# Substitutions in a minibinder against a DUF4878 domain-containing protein

The starting design was a 93-residue minibinder that lay against a strand of a DUF4878 domain-containing protein from Clostridium tyrobutyricum. All structures and binding effects described here were computed, and none is an experimental measurement.

Target sequence: MKGFDILIKNKKYILFVTIFIFTFVFTSCNKNTQNSNIDRNEIYTIVKESFLTQSGYSNEISKHMSEAVFNNINVYKVYSLNDKQYKKPVKINLDLKQKSQETKNGTTYENMIYSITIKDSQNKTISGSCDVPVKFTIQAANDTWYITNKEEPA

Starting binder: MEEELLKELIERLKKYSREVKETEDGSIYARFIAPNEEERDELVDKLFELFLSFKPELPKLTARVIYPDKKGRWLKIYYNNKPIFIFRPRIEE

Backbone model:
């Protein structure tokens, strides 16, 4: 293939262009855009608690998650489990799995899969979900992190 | 084949529906009119249990019961993350 021969002949031009591009990229790389090592166990724990808690949008959860995201995952909010029509106590089974984490342009995404089965005290199914993929958008700074958004299939 | 089982699931789900329309992307939008909230909810439960009975043979199936507003519960069934069946029962007027 003749592409390598052309590249070798233009070594001085490529070297100058590479140095200029590297300088540009080096300036851009001074921004902190790498946060792929956020503690995934802590994320899992907070997300799981947020799905299941009866205590609402607690101070502890608010340190790590927006109220909008909380209201869209918490089973008592999403499924109105405190409604008088449901015979209590309700039984909630959550299966939450972490799949992957990725970072793009300084934003971290945590991909999970969840299944929920909710039954009343007489074992009648109130609601459920099975193997729903979900992606959480995470902003990180220094030693902390915060979930700002949730995406699921429409 | 998986395709045949998926078609069987869809046909069984349709039996609980009064109106069905195929959307432009090939998914099925289905409706039923229930006399009250209890029968609406019981029907959604039955359809979700029917879905669960096929899930072991069709692992790419996913589903959720959605409460998108105060007026209804939807059952959405997905195959390979694409919606294939959307059921919204309504209360009789």
């Amino acid at each position: 293939m003749k592409g390598f021969d052309i590249l070798i002949k233009n070594k001085k031009y490529i070297l100058f262009v590479t140095i200029f591009i590297f300088t540009f990229v080096f300036t851009s790389c001074n921004k902190n855009t790498q946060n792929s090592n956020i503690d995934r166990n802590e994320i899992y724990t907070i997300v799981k608690e947020s799905f299941l808690t009866q205590s609402g949008y607690s101070n502890e959860i608010s340190k790590h998650m927006s109220e909008a995201v909380f209201n869209n995952i918490n089973v008592y909010k999403v499924y109105s489990l405190n409604d008088k029509q449901y015979k209590k106590p309700v039984k909630i089974n959550l299966d939450l799995k972490q799949k992957s984490q990725e970072t793009k342009n300084g934003t971290t995404y945590e991909n999970m899969i969840y299944s929920i089965t909710i039954k009343d005290s007489q074992n009648k199914t109130i609601s459920g979900s099975c193997d729903v993929p979900v992606k959480f958008t995470i902003q990180a700074a220094n030693d902390t992190w915060y979930i700002t958004n949730k995406e699921e299939p429409a | 084949m998986e395709e045949e089982l998926l078609k069987e699931l869809i046909e069984r789900l349709k039996k609980y529906s009064r109106e069905v329309k195929e959307t432009e992307d090939g998914s099925i939008y289905a409706r039923f009119i229930a006399p009250n909230e209890e029968e609406r909810d019981e029907l959604v439960d039955k359809l979700f249990e029917l879905f669960l009975s096929f899930k072991p043979e069709l692992p790419k199936l996913t589903a959720r019961v959605i409460y998108p507003d105060k007026k209804g519960r939807w059952l959405k069934i997905y195959y390979n993350n694409k919606p294939i069946f959307i059921f919204r029962p309504r209360i009789e007027e």

The binder's third strand paired with the target through backbone hydrogen bonds, Ala63 to target Cys130 and Val65 to target Gly128. From its second helix, Phe48, Phe51 and Lys55 covered the same stretch. Binder Arg64, Lys76 and Tyr78 reached the end of the target chain, Glu152 to Ala154.

## Phe51His

Binder Phe51 rested against target Cys130. The predicted effect of Phe51His on binding was unfavorable, and the start remained the working design. The variant could not be placed reliably, but a smaller, more polar ring probably made a poorer partner for cysteine.

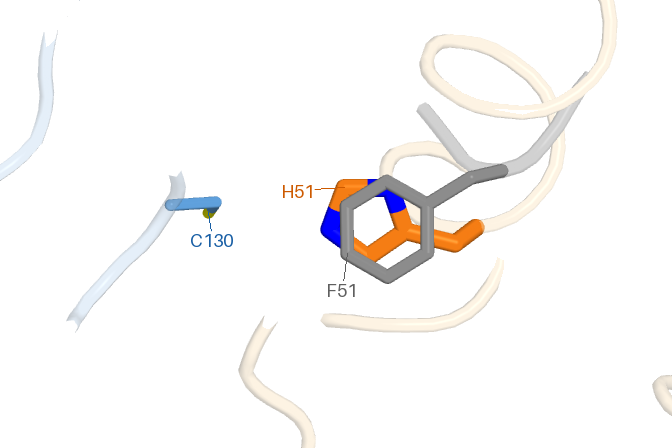
Phe51His beside target Cys130, with the old side chain gray, the new one orange and target residues blue. Dashes in these pictures mark polar contacts in a single prediction; the text counts only contacts that most of the models share.

## Phe51Lys

Lysine next replaced the same ring over target Cys130. With Phe51Lys, the binder was predicted to hold the target less firmly, and phenylalanine stayed. No dependable pose emerged; a charged group may have been costly in this nonpolar contact.

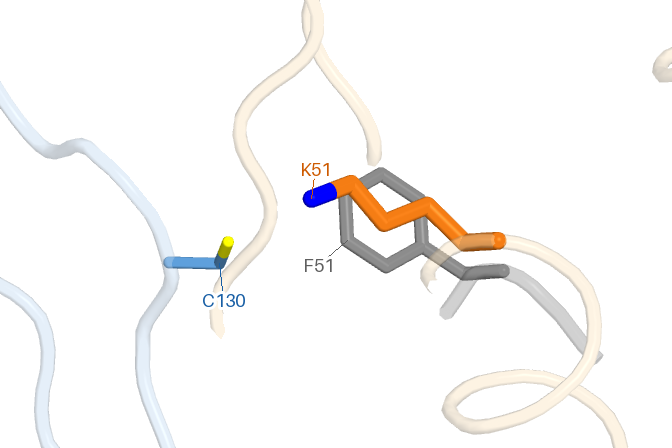
Phe51Lys beside target Cys130.

## Glu42Lys

Binder Glu42, in the second helix, formed a salt bridge with target Lys124. In the Glu42Lys variant, the modelled interaction was roughly preserved, and the working design was unchanged. Lys42 found no lasting partner, suggesting that the bridge had contributed little.

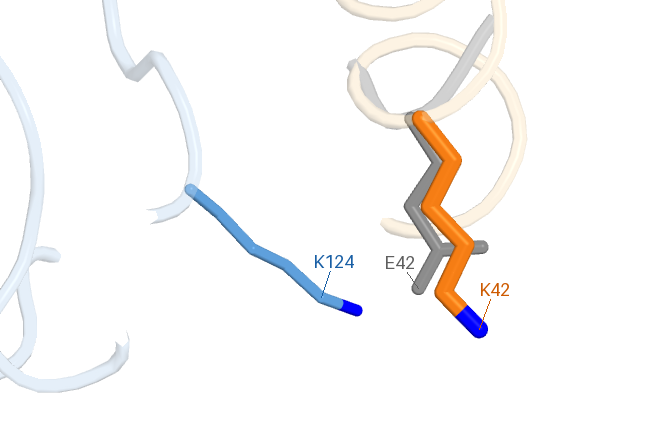
Glu42Lys near target Lys124, with the old binder overlaid on the new pose.

## Val65Ile

Binder Val65 shared a backbone hydrogen bond with target Gly128. The computed effect of Val65Ile was favorable, and it entered the working design. Ile65 kept the bond, and both it and binder Tyr67 now packed against target Ser127. Isoleucine suits a strand much as valine does, and its extra carbon probably filled spare space.

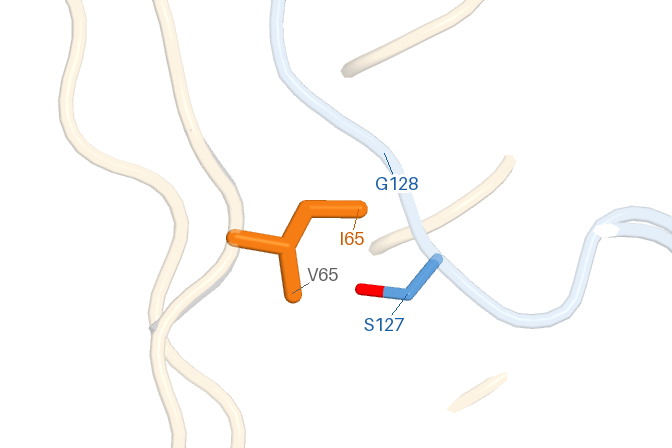
Val65Ile with target Ser127 and Gly128, the old binder overlaid on the new pose.

## Lys55Glu and Ile84Glu

Binder Lys55 touched target Cys130 and formed a salt bridge with target Asp131, while Ile84, in the binder's fifth strand, had no steady contact. With both changed to glutamate, the binder was predicted to hold far less firmly, and the pair was dropped. Its placement was uncertain. Repulsion from Asp131 was plausible, but so was disruption of the binder's fold by Glu84.

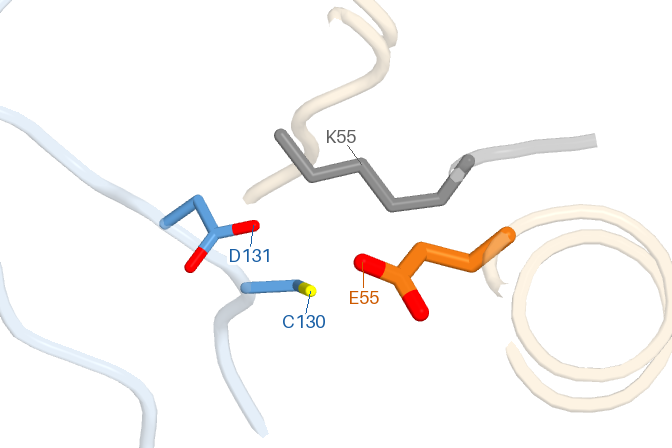
Lys55Glu with target Cys130 and Asp131.

## Lys82Arg

Binder Lys82, in the fifth strand, made no persistent target contact. In the Lys82Arg variant, the predicted interaction was about the same, and lysine stayed. Arginine also found no partner, consistent with a conservative exchange outside the interface.

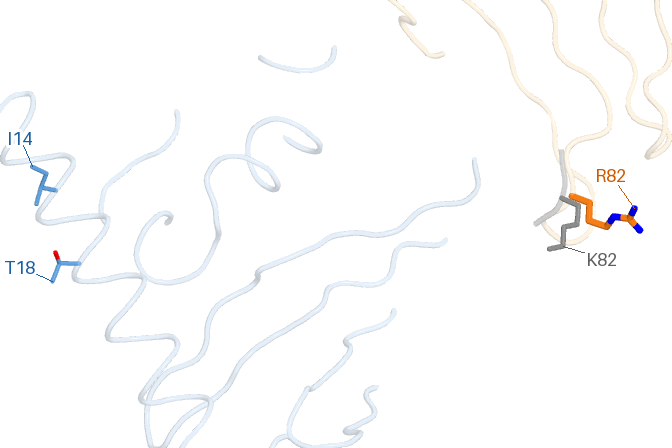
Lys82Arg with target Ile14 and Thr18.

## Asp45Glu

Binder Asp45, in the second helix, lay against target Thr125. Asp45Glu had a favorable predicted effect and was carried forward. Glu45 only grazed target Lys124 and Thr125, and binder Arg73 lost its hydrogen bond to the backbone of target Ile126. The longer acid may have approached Lys124 more easily, though these contacts did not clearly explain the gain.

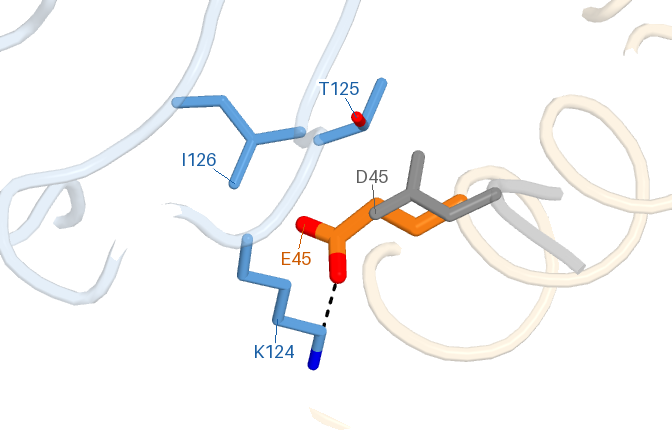
Asp45Glu beside target Lys124, Thr125 and Ile126.

## Leu6Val and Phe48Met

Binder Leu6, in the first helix, had no regular target contact, whereas binder Phe48 covered target Gly128 and Ser129. With Leu6Val and Phe48Met, the modelled hold was much weaker, and neither was kept. Neither new residue engaged the target. A flat ring probably suited the backbone exposed at glycine, although Val6 could also have loosened the binder's core.

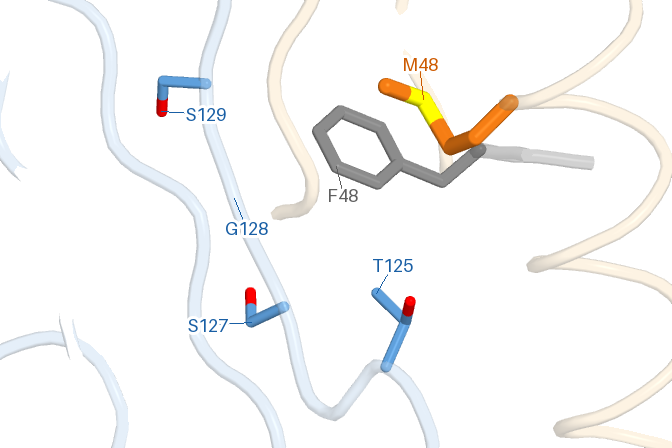
Phe48Met with target Thr125, Ser127, Gly128 and Ser129.

## Phe48Arg

The binder's ring over target Gly128 and Ser129 was then changed alone. In the Phe48Arg variant, the predicted interaction was greatly weakened, so Phe48 remained. There was no trustworthy pose, but the loss suggested that a flexible, charged chain could not replace aromatic packing here.

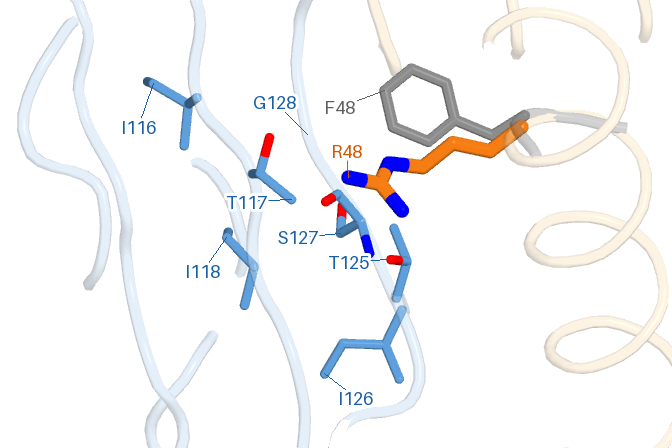
Phe48Arg overlaid on the earlier design's pose, near target Ile116 to Ile118 and Thr125 to Gly128.

## Glu49Asp

Binder Glu49, in the second helix, brushed target Thr125. The computed effect of Glu49Asp was unfavorable, and it was set aside. Asp49 lost that contact, probably for lack of reach, although binder Arg73 regained its bond to target Ile126.

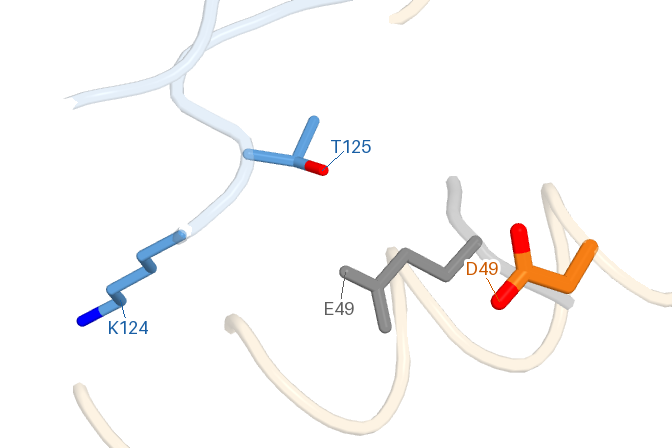
Glu49Asp near target Lys124 and Thr125.

## Asn81Trp

Asn81, in a binder loop, lightly touched target Pro133. With Asn81Trp, the binder was expected to hold less firmly, and asparagine stayed. Trp81 nevertheless packed against target Pro133 and Pro153, so the contacts left the loss unexplained.

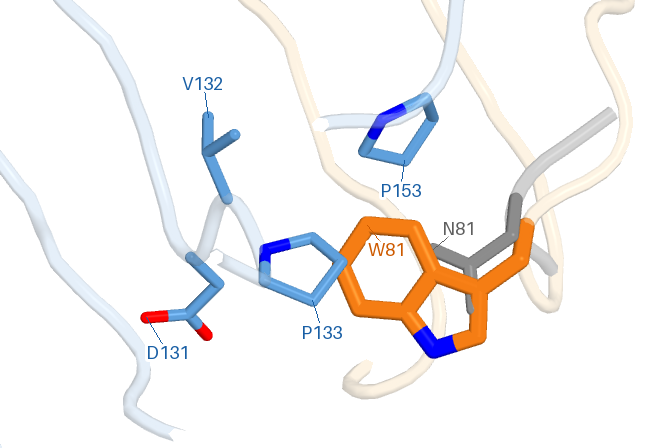
Asn81Trp with target Asp131 to Pro133 and Pro153.

## Phe51Trp and Thr62Ile

Binder Phe51 contacted target Cys130, and Thr62, in the binder's third strand, contacted target Asp131. In the variant with Phe51Trp and Thr62Ile, the modelled interaction was much weaker, and both were discarded. The pose was unresolved. Tryptophan may have been too bulky, or isoleucine unsuitable beside an acid; their effects could not be separated.

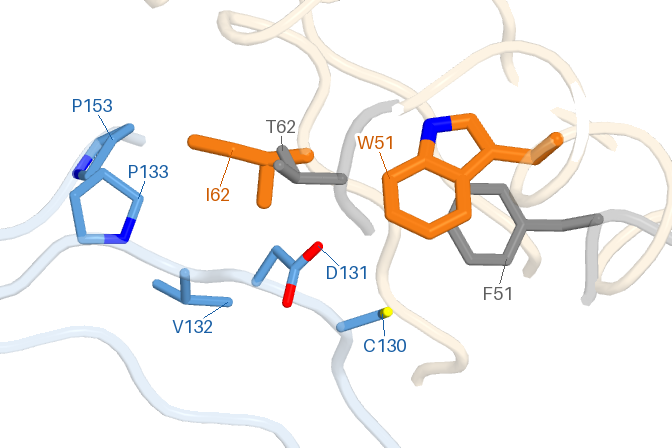
Thr62Ile and Phe51Trp with target Cys130 to Pro133 and Pro153.

## Pro59Lys and Arg73Gln

In the binder's loops, Pro59 grazed target Asp131 and Arg73 hydrogen-bonded to target Tyr86. The joint predicted effect of Pro59Lys and Arg73Gln was strongly unfavorable, and neither was retained. Lys59 had no stable contact, and Gln73 only skimmed target Ile126 and Ser127. The missing bond, a floppier loop without proline, or both could have been responsible.

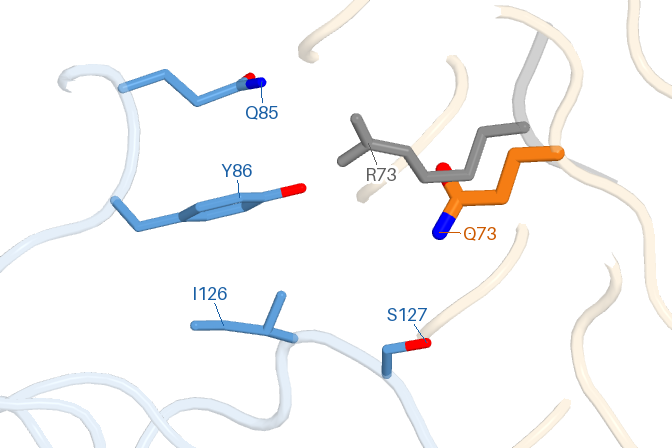
Arg73Gln with target Gln85, Tyr86, Ile126 and Ser127.

## Glu45Arg and Leu52Asp

On the binder's second helix, Glu45 lightly contacted target Lys124 and Thr125, and Leu52 just reached target Cys130. With Glu45Arg and Leu52Asp, the binder was predicted to hold far less firmly, and the working design stood. No reliable placement was found. Arg45 might have repelled Lys124, while Asp52 might have forced a charge into nonpolar surroundings.

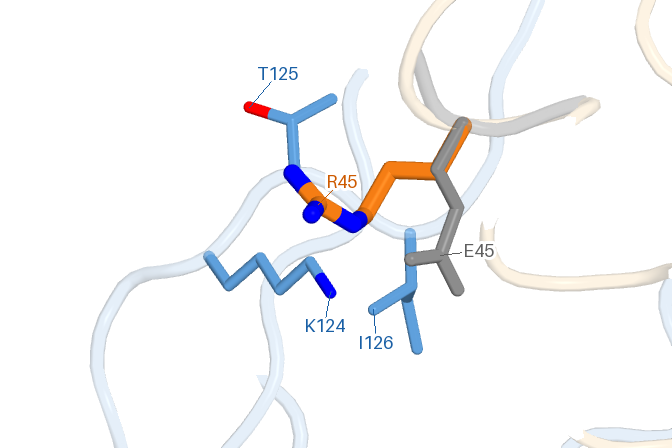
Glu45Arg overlaid on the earlier design's pose, near target Lys124 to Ile126.

## Arg64His

Binder Arg64, in the third strand, packed against target Ser129 and Val132, formed a salt bridge with target Glu152 and bonded to the backbone of target Pro153. In the Arg64His variant, the computed interaction was essentially preserved, and arginine stayed. His64 kept only the packing, while binder Lys76 gained packing against target Ala154. The polar links were apparently dispensable or compensated.

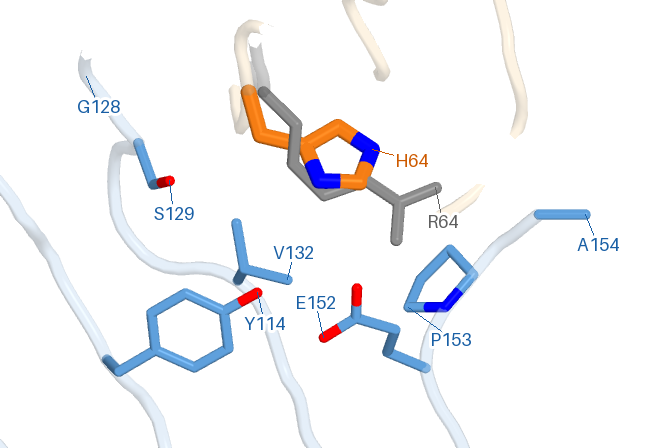
Arg64His among target residues including Ser129, Val132 and Glu152 to Ala154.

## Ala63Leu and Asn80Lys

Binder Ala63 paired with the backbone of target Cys130, while Asn80, in a binder loop, had no steady partner. The predicted effect of Ala63Leu with Asn80Lys was strongly favorable, and both joined the working design. Leu63 kept the backbone bond, and Lys80 made no lasting contact.

The differences appeared nearby. Binder Thr62 traded packing against target Asp131 for a hydrogen bond to its backbone and contact with target Val132. Binder Ile65 gained packing against target Gly128, while binder Phe48 lost contact with target Ser129. Leucine may have reseated the pairing strand, but neither substitution could be credited alone.

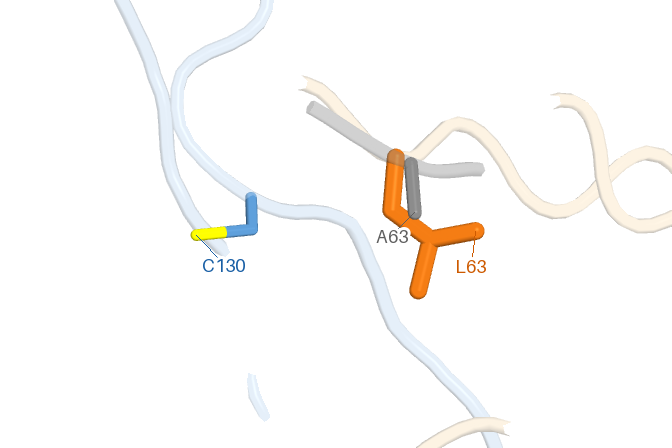
Ala63Leu beside target Cys130.

## Phe51His revisited

In the updated working design, binder Phe51 still rested on target Cys130. With Phe51His, the modelled hold was far weaker, and phenylalanine was retained. His51 kept the contact, but binder Lys55 lost packing against target Asp131 and binder Tyr78 lost its bond to the backbone of target Pro153. Binder Lys76 gained packing against target Ala154. Merely touching Cys130 seemed insufficient, and the ring's nonpolar character probably mattered.

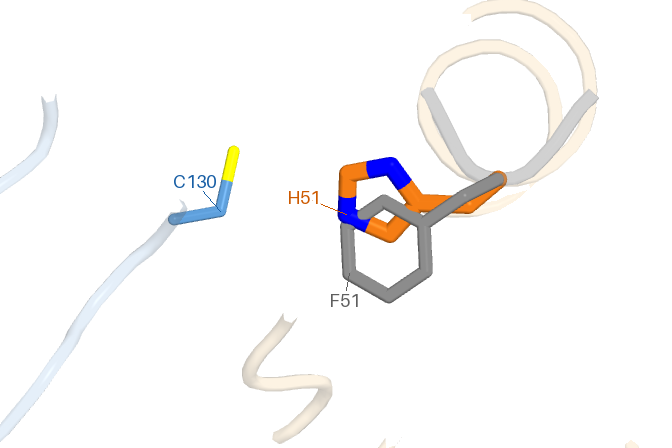
Phe51His beside target Cys130, with the old binder overlaid on the new pose.

## Tyr79Phe

Binder Tyr79, in the fourth strand, had no sustained target contact. In the Tyr79Phe variant, the predicted interaction was weakened, and tyrosine stayed. Phe79 likewise made none, while binder Tyr67 gained a hydrogen bond to target Ser127 and binder Lys76 packed against target Ala154. These contacts did not account for the loss; the hydroxyl may have supported the binder's own structure.

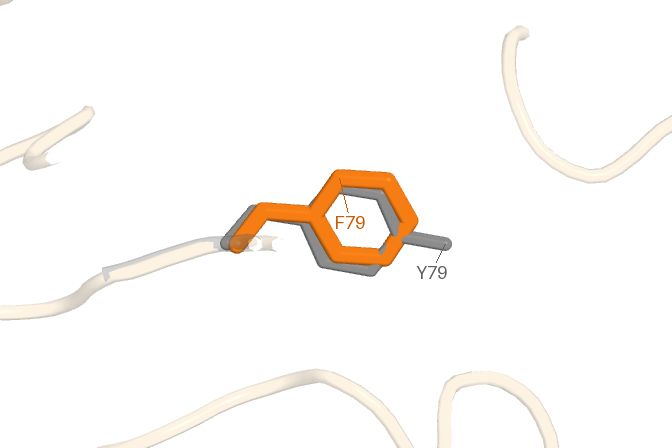
Tyr79Phe in the binder, with no target residue close enough to draw.

## The resulting design and the target's preferences

The best design carried Asp45Glu, Ala63Leu, Val65Ile and Asn80Lys. It was predicted to bind far better than the start, with a confidently modelled interface.

Final binder: MEEELLKELIERLKKYSREVKETEDGSIYARFIAPNEEERDELVEKLFELFLSFKPELPKLTLRIIYPDKKGRWLKIYYKNKPIFIFRPRIEE

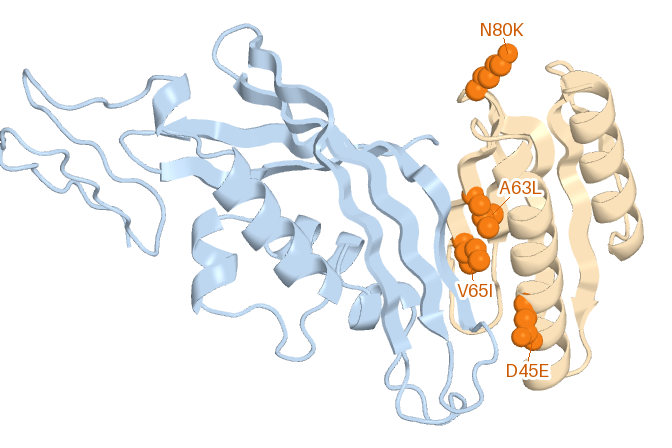
The final complex, with the target pale blue, the binder pale orange and side chains that differ from the start as orange spheres.

The predictions favored a binder strand paired with target Gly128 and Cys130, bearing isoleucine at 65 and leucine at 63, the latter tested only alongside Lys80. On the binder's helix, they favored phenylalanine at 48 and 51 over that same stretch, and glutamate rather than aspartate at 45 and 49, both of which finally hydrogen-bonded to target Thr125.

The best design also kept binder Lys55 and Thr62 at target Asp131, binder Tyr67 against target Tyr79, Tyr86 and Ser127, and binder Lys76 and Tyr78 at the target's chain end, though their individual contributions were not isolated. Salt bridges from binder positions 42 and 64 appeared optional.

The predictions disfavored polar or charged replacements for the two phenylalanines, tryptophan at binder position 81 and removal of the hydroxyl from binder Tyr79. Paired substitutions also cautioned, less directly, against reversing the binder's charge at 45 or 55 and against changing its loop residues Pro59 and Arg73 together.